# Reshaping a nanobody against a TIGR03067 domain protein

The surface this nanobody covers is a patchwork of strands, loops and a short helical stretch, where aromatic and aliphatic side chains lie among acids and lysines. It belongs to a TIGR03067 domain-containing protein from a Bacteroidota bacterium.

Target sequence: MKLDGSWNAVDAQLGGQHIDEQYISEITLVVQNDNYESIFGGKIDKGTVKYFPYSIPMAVDMAATEGPNSGKIIKAIYKSSGGYLFVCYNITEGDRPKTFVSTPENQFYLVRYKRAQK

Starting nanobody: QVQLQESGGGLVQAGDSLRLSCAASGRTSGVIIMGWFRQAPGKEREFVAASGVRTKYADSVKGRFTISRNNAKNTVYLQMNSLKPEDTAVYYCVAARYVGVNITPREDFYDYWGQGTQVTVSS

The structures are computed, and every effect reported here comes from a model's assessment of the interface, with nothing measured. Numbering runs sequentially along each chain, without an antibody scheme.

In the starting model, the nanobody's CDR1 lies by target D20 and Y23, CDR2 meets target I91 to E93, and CDR3 stretches from target F40 and K43 to the loop around N69. Each variant is built on the current lead and compared with it, beginning with this design.

## R54Y

R54Y in CDR2 gives a large predicted loss. The arginine forms a salt bridge with target E93 and a hydrogen bond to the backbone of T92. Tyrosine cannot supply the positive charge, which may matter, but the model finds no reliable placement for this variant.

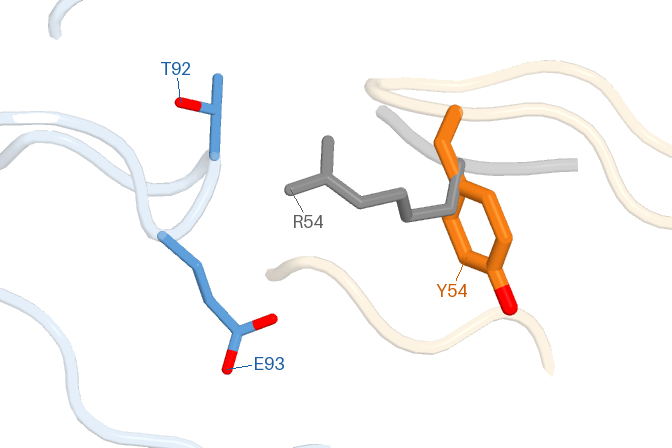
R54Y near target T92 and E93, with the old side chain gray, the new one orange and target residues blue. These views use one predicted model apiece and draw its polar contacts as dashes; the description keeps to bonds found in a majority of the models.

## G30N/V101P

This pair produces a predicted loss. In CDR1, G30 only grazes target I19 and F40, whereas asparagine rests against Y23. In CDR3, V101 touches target T92 and E93 and makes a backbone hydrogen bond to N69. Proline touches K72 and E93 but loses that bond, plausibly because it has no backbone NH. Either substitution could be responsible.

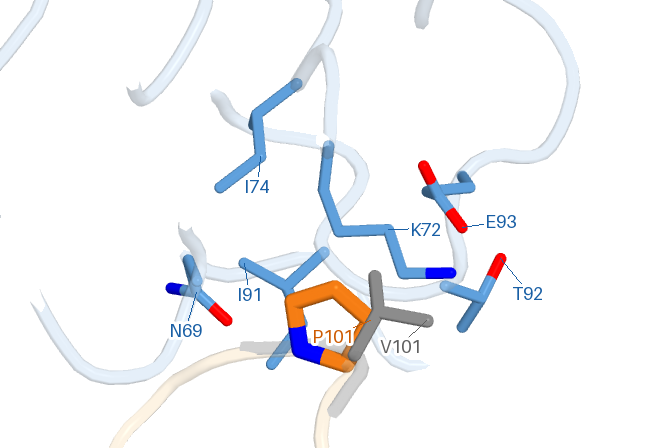
V101P with target N69, K72, I74 and I91 to E93.

## R27N/D111L

Together, R27N and D111L bring a large predicted loss. In the lead, R27 of CDR1 pairs with target D20, and D111 of CDR3 with target K43. Neutral replacements give up these salt bridges, a likely cost, although the resulting complex is too uncertain to interpret.

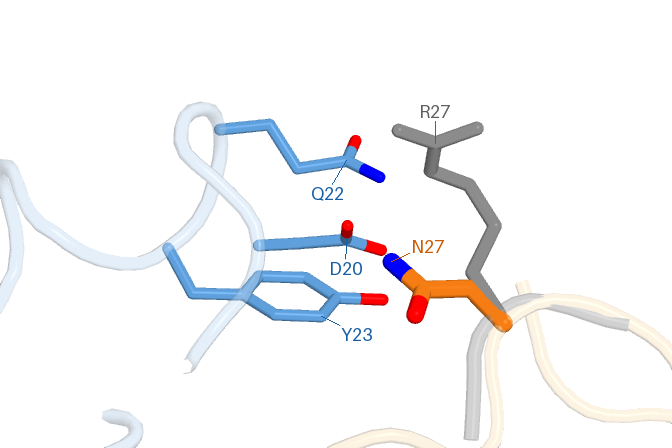
R27N, laid onto the earlier design's pose, beside target D20, Q22 and Y23.

## G30F/Y112R

The result for G30F/Y112R is a large predicted loss, with no dependable binding arrangement. Neither original residue makes much contact: G30 skims target I19 and F40, and Y112 of CDR3 brushes target Y23. Those faint contacts do not explain the drop.

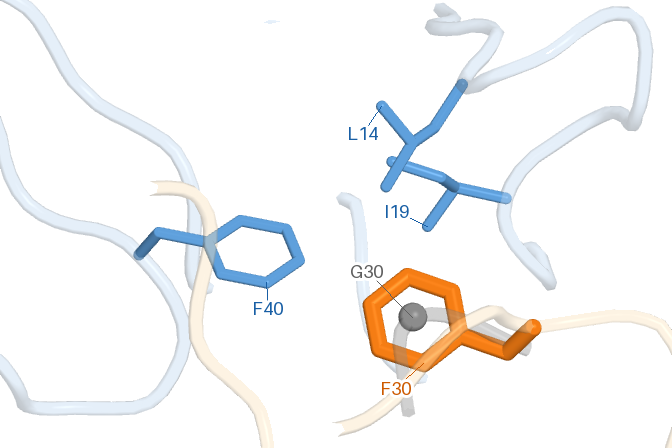
G30F with target L14, I19 and F40.

## S29D/Y98N

A large predicted loss follows from S29D/Y98N, and the model cannot settle on a complex. S29 in CDR1 hydrogen-bonds to the backbone of target D20, so aspartate would put one acid beside another. Y98 in CDR3 lies against target K43 and P68 while bonding to D45 and the N69 backbone, a span asparagine is probably too short to cover.

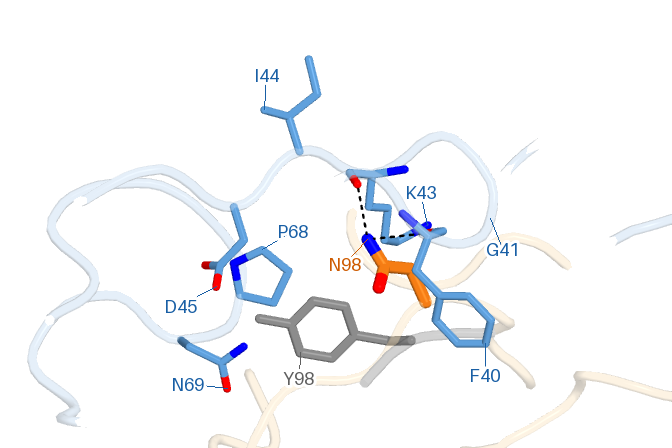
Y98N with target F40, K43, D45, P68 and N69.

## G30F

On its own, G30F causes a large predicted loss and again leaves the placement uncertain. It is therefore enough to account for the earlier G30F/Y112R result. Glycine takes little room and allows unusual backbone angles, and CDR1 may need either property.

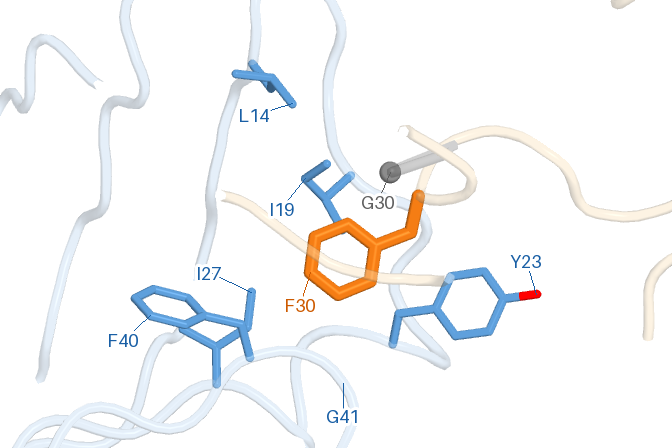
G30F among target L14, I19, Y23, I27 and F40.

## V101F

V101F leads to a predicted loss despite wider contact. The ring keeps valine's backbone bond to target N69 and its contacts with T92 and E93, adding K72, I74 and I91. However, binder R54 now sits near the similarly charged target K72. The extra bulk may disturb its neighbours more than it helps.

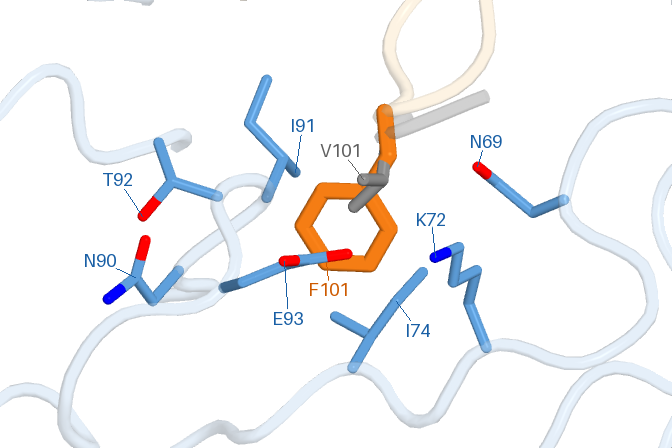
V101F with target N69, K72, I74 and I91 to E93.

## Y98F/N102F

These CDR3 substitutions yield a large predicted loss, without a trustworthy model of the complex. Y98F removes the hydroxyl from a residue that bonds to target D45 and N69. N102F removes an amide that bonds to the backbone of target P68 and S70. Phenylalanine can replace neither group, though their separate costs are unknown.

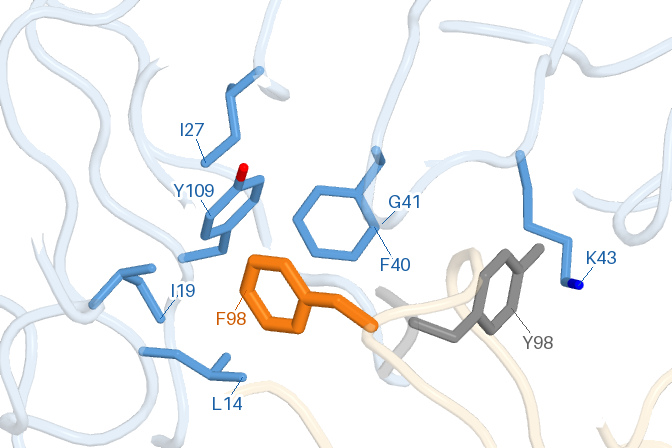
Y98F with target L14, I19, I27, F40, K43 and Y109.

## R97F/V99I

R97F/V99I, both in CDR3, delivers a predicted gain. Position 97 gives up its salt bridge to target E26 but keeps its Y23 contact and backbone bond to K43, and the new ring also reaches I27 and F40. Isoleucine at 99 retains target F40, I91 and Y109 while letting go of L14. Elsewhere, binder Y112 gains a hydrogen bond to target Y23.

Better coverage of this hydrophobic patch probably outweighs the lost charge pair, though neither substitution can take sole credit. The variant becomes the current lead, and both changes carry forward.

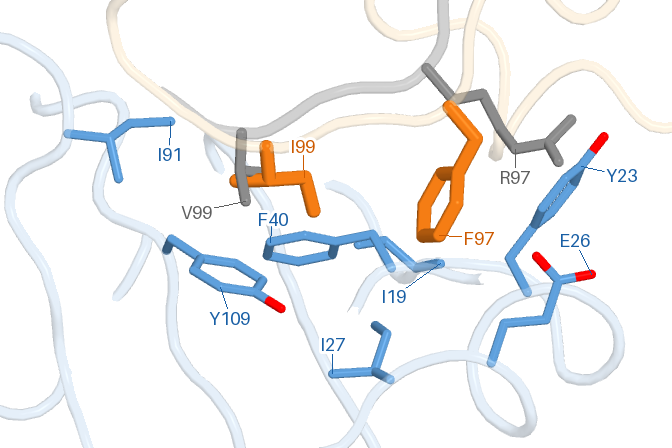
R97F/V99I with target Y23, E26, I27, F40, I91 and Y109.

## G30Y

On the new lead, G30Y results in a large predicted loss. Glycine sits at the fringe of target Y23, and tyrosine finds no lasting partner. Although CDR3 picks up some contacts, binder R27 loses its backbone bond to target Y23 and S29 loses packing against D20. The ring seems to unsettle CDR1.

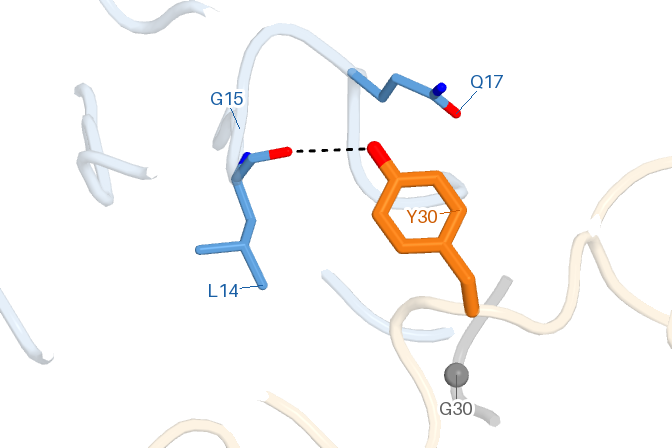
G30Y near target L14, G15 and Q17, with the old binder laid onto the new pose.

## N102R

N102R incurs a large predicted loss. Arginine preserves the bonds to target N69 and the S70 backbone, but touches P68 without asparagine's hydrogen bond to it. It also brings positive charge close to target K72, against which asparagine rested. Repulsion and a poorer fit to the loop are both plausible causes.

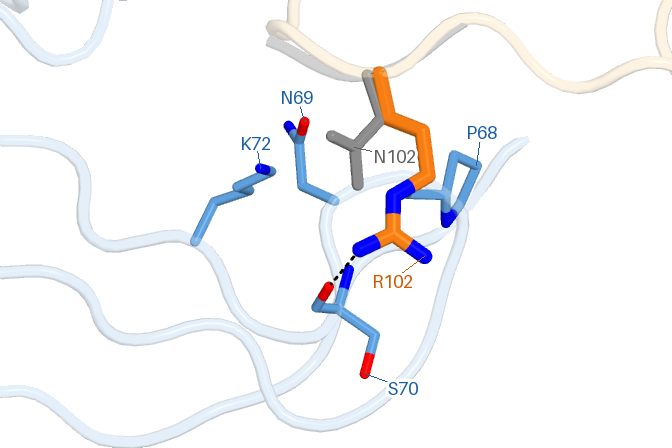
R102, from N102R, with target P68, N69, S70 and K72.

## R54Y with F97 and I99 in place

This time R54Y gives a predicted loss, milder than before. Tyrosine makes a hydrogen bond to the backbone of target T92 in place of arginine's salt bridge with E93. Losses on both backgrounds suggest that this acid is better met by a positive charge.

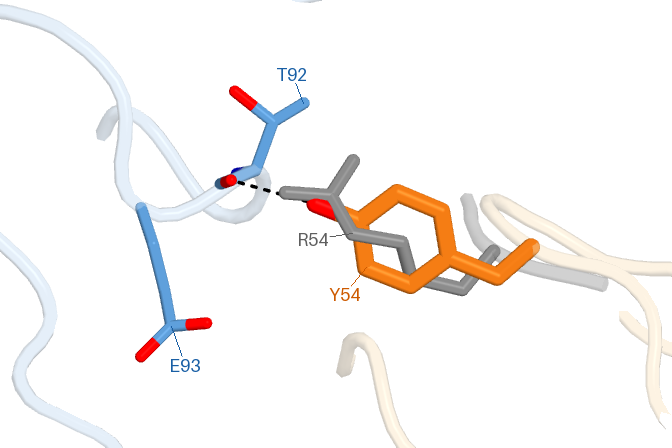
R54Y beside target T92 and E93.

## R27V

With R27V comes a large predicted loss. Arginine pairs with target D20, hydrogen-bonds to Q22 and makes a backbone bond to Y23, while valine holds no stable contact. Binder S29 also loses packing against target D20, and Y112 its bond to Y23. The long, charged side chain appears to help anchor this whole edge.

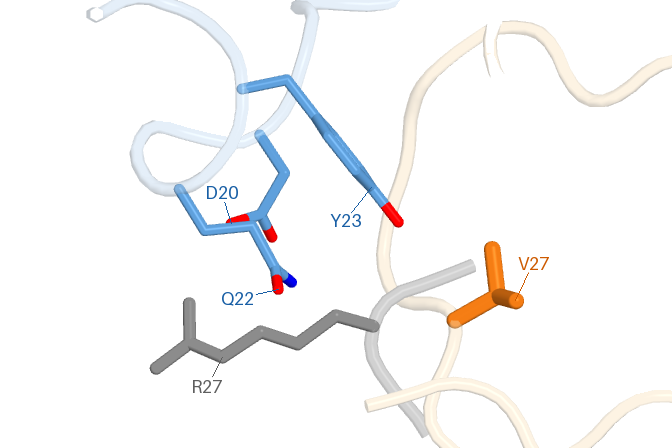
R27V with target D20, Q22 and Y23.

## I99L/N102S

Modest as it looks, I99L/N102S registers a large predicted loss. Leucine, branching farther from the backbone than isoleucine, keeps target F40 and Y109 but misses I91. Serine still bonds to target P68 and N69, but loses the S70 bond and the packing against N69 and K72. Shape and reach may matter at either site, and new bonds to target Q22 do not compensate.

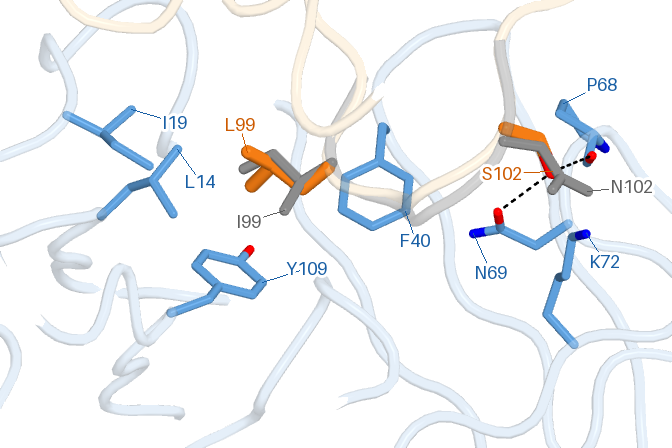
I99L/N102S with target F40, P68, N69, K72 and Y109.

## G30V/Y98M

G30V/Y98M shows a large predicted loss, and no convincing complex emerges. In the lead, Y98 lies against target F40, K43, D45 and P68 and hydrogen-bonds to D45 and N69. Methionine has neither ring nor hydroxyl. Valine meanwhile adds bulk where G30 hardly meets target Y23, so both changes are suspect.

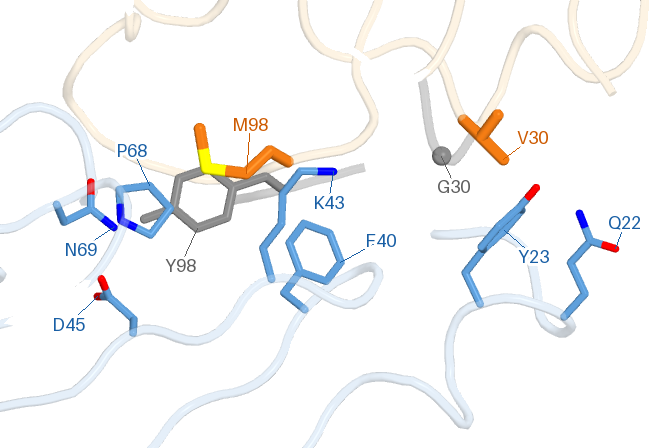
G30V/Y98M with target Y23, F40, K43, D45, P68 and N69.

## I32Y/F97R

Combining I32Y with F97R gives a large predicted loss. Tyrosine in CDR1 touches target L14, just as isoleucine does. Arginine at 97 restores the salt bridge to target E26 but gives up I27, while binder Y98 loses target F40 and Y112 loses its bond to Y23. This fits a preference for a ring at 97, though I32Y may contribute.

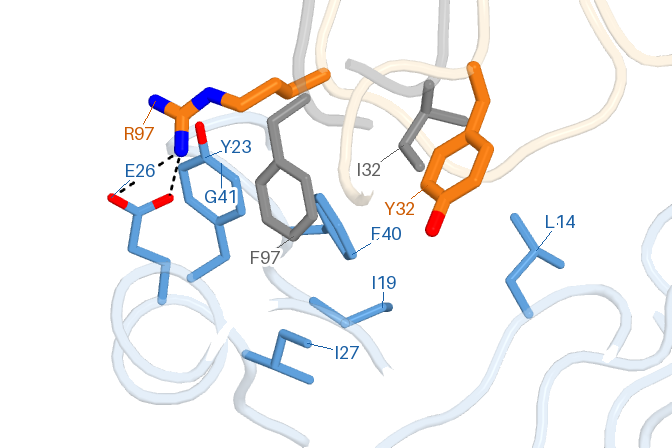
I32Y/F97R with target L14, Y23, E26, I27 and F40.

## S29R

S29R earns a predicted gain. Serine touches target I19 and D20 and bonds to the D20 backbone. Arginine stays against both residues, adding a salt bridge to D20, main-chain bonding with it and a hydrogen bond to the H18 backbone. Binder T28 gains a backbone bond to target D20, and V31 settles against Y23. Complementary charge and longer reach probably seat CDR1 more firmly, and this variant becomes the current lead.

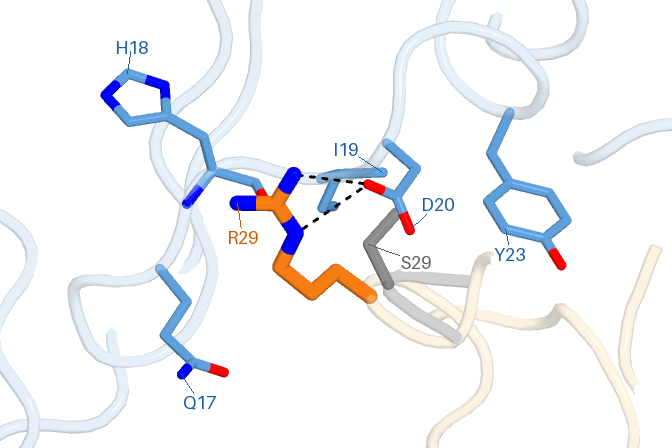
S29R with target Q17, H18, I19, D20 and Y23.

## The resulting design

The best design overall carries S29R/R97F/V99I. It shows a large predicted gain over the start, and its interface is modelled with confidence.

Final nanobody: QVQLQESGGGLVQAGDSLRLSCAASGRTRGVIIMGWFRQAPGKEREFVAASGVRTKYADSVKGRFTISRNNAKNTVYLQMNSLKPEDTAVYYCVAAFYIGVNITPREDFYDYWGQGTQVTVSS

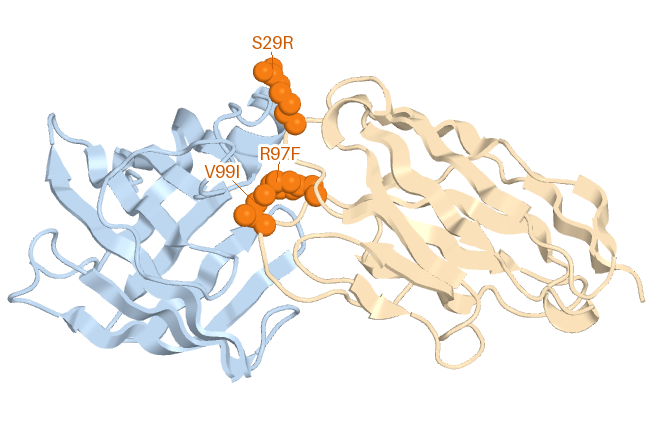
The whole final complex, with the target pale blue, the binder pale orange and side chains that differ from the start as orange spheres.

## What this target wants

At the centre, the predictions favor hydrophobic side chains: binder F97 against target Y23, I27 and F40, and I99 against target F40, I91 and Y109. The evidence supports these as a pair.

Around them, the models favor matching charges, with arginines at binder 27 and 29 beside target D20, and another at 54 facing E93. Binder D111 pairs with target K43, though it is never changed alone. The target loop from P68 to S70 appears to want well-placed hydrogen bonds, supplied by the compact amide of binder N102 and by Y98, which also reaches target D45. The case for tyrosine there rests on paired substitutions.

The predictions also favor keeping glycine at binder 30 and valine at 101. They argue against aromatic bulk at either site, against positive charge at 102 next to target K72, and against trading the arginines at 27 or 54 for the neutral residues tried.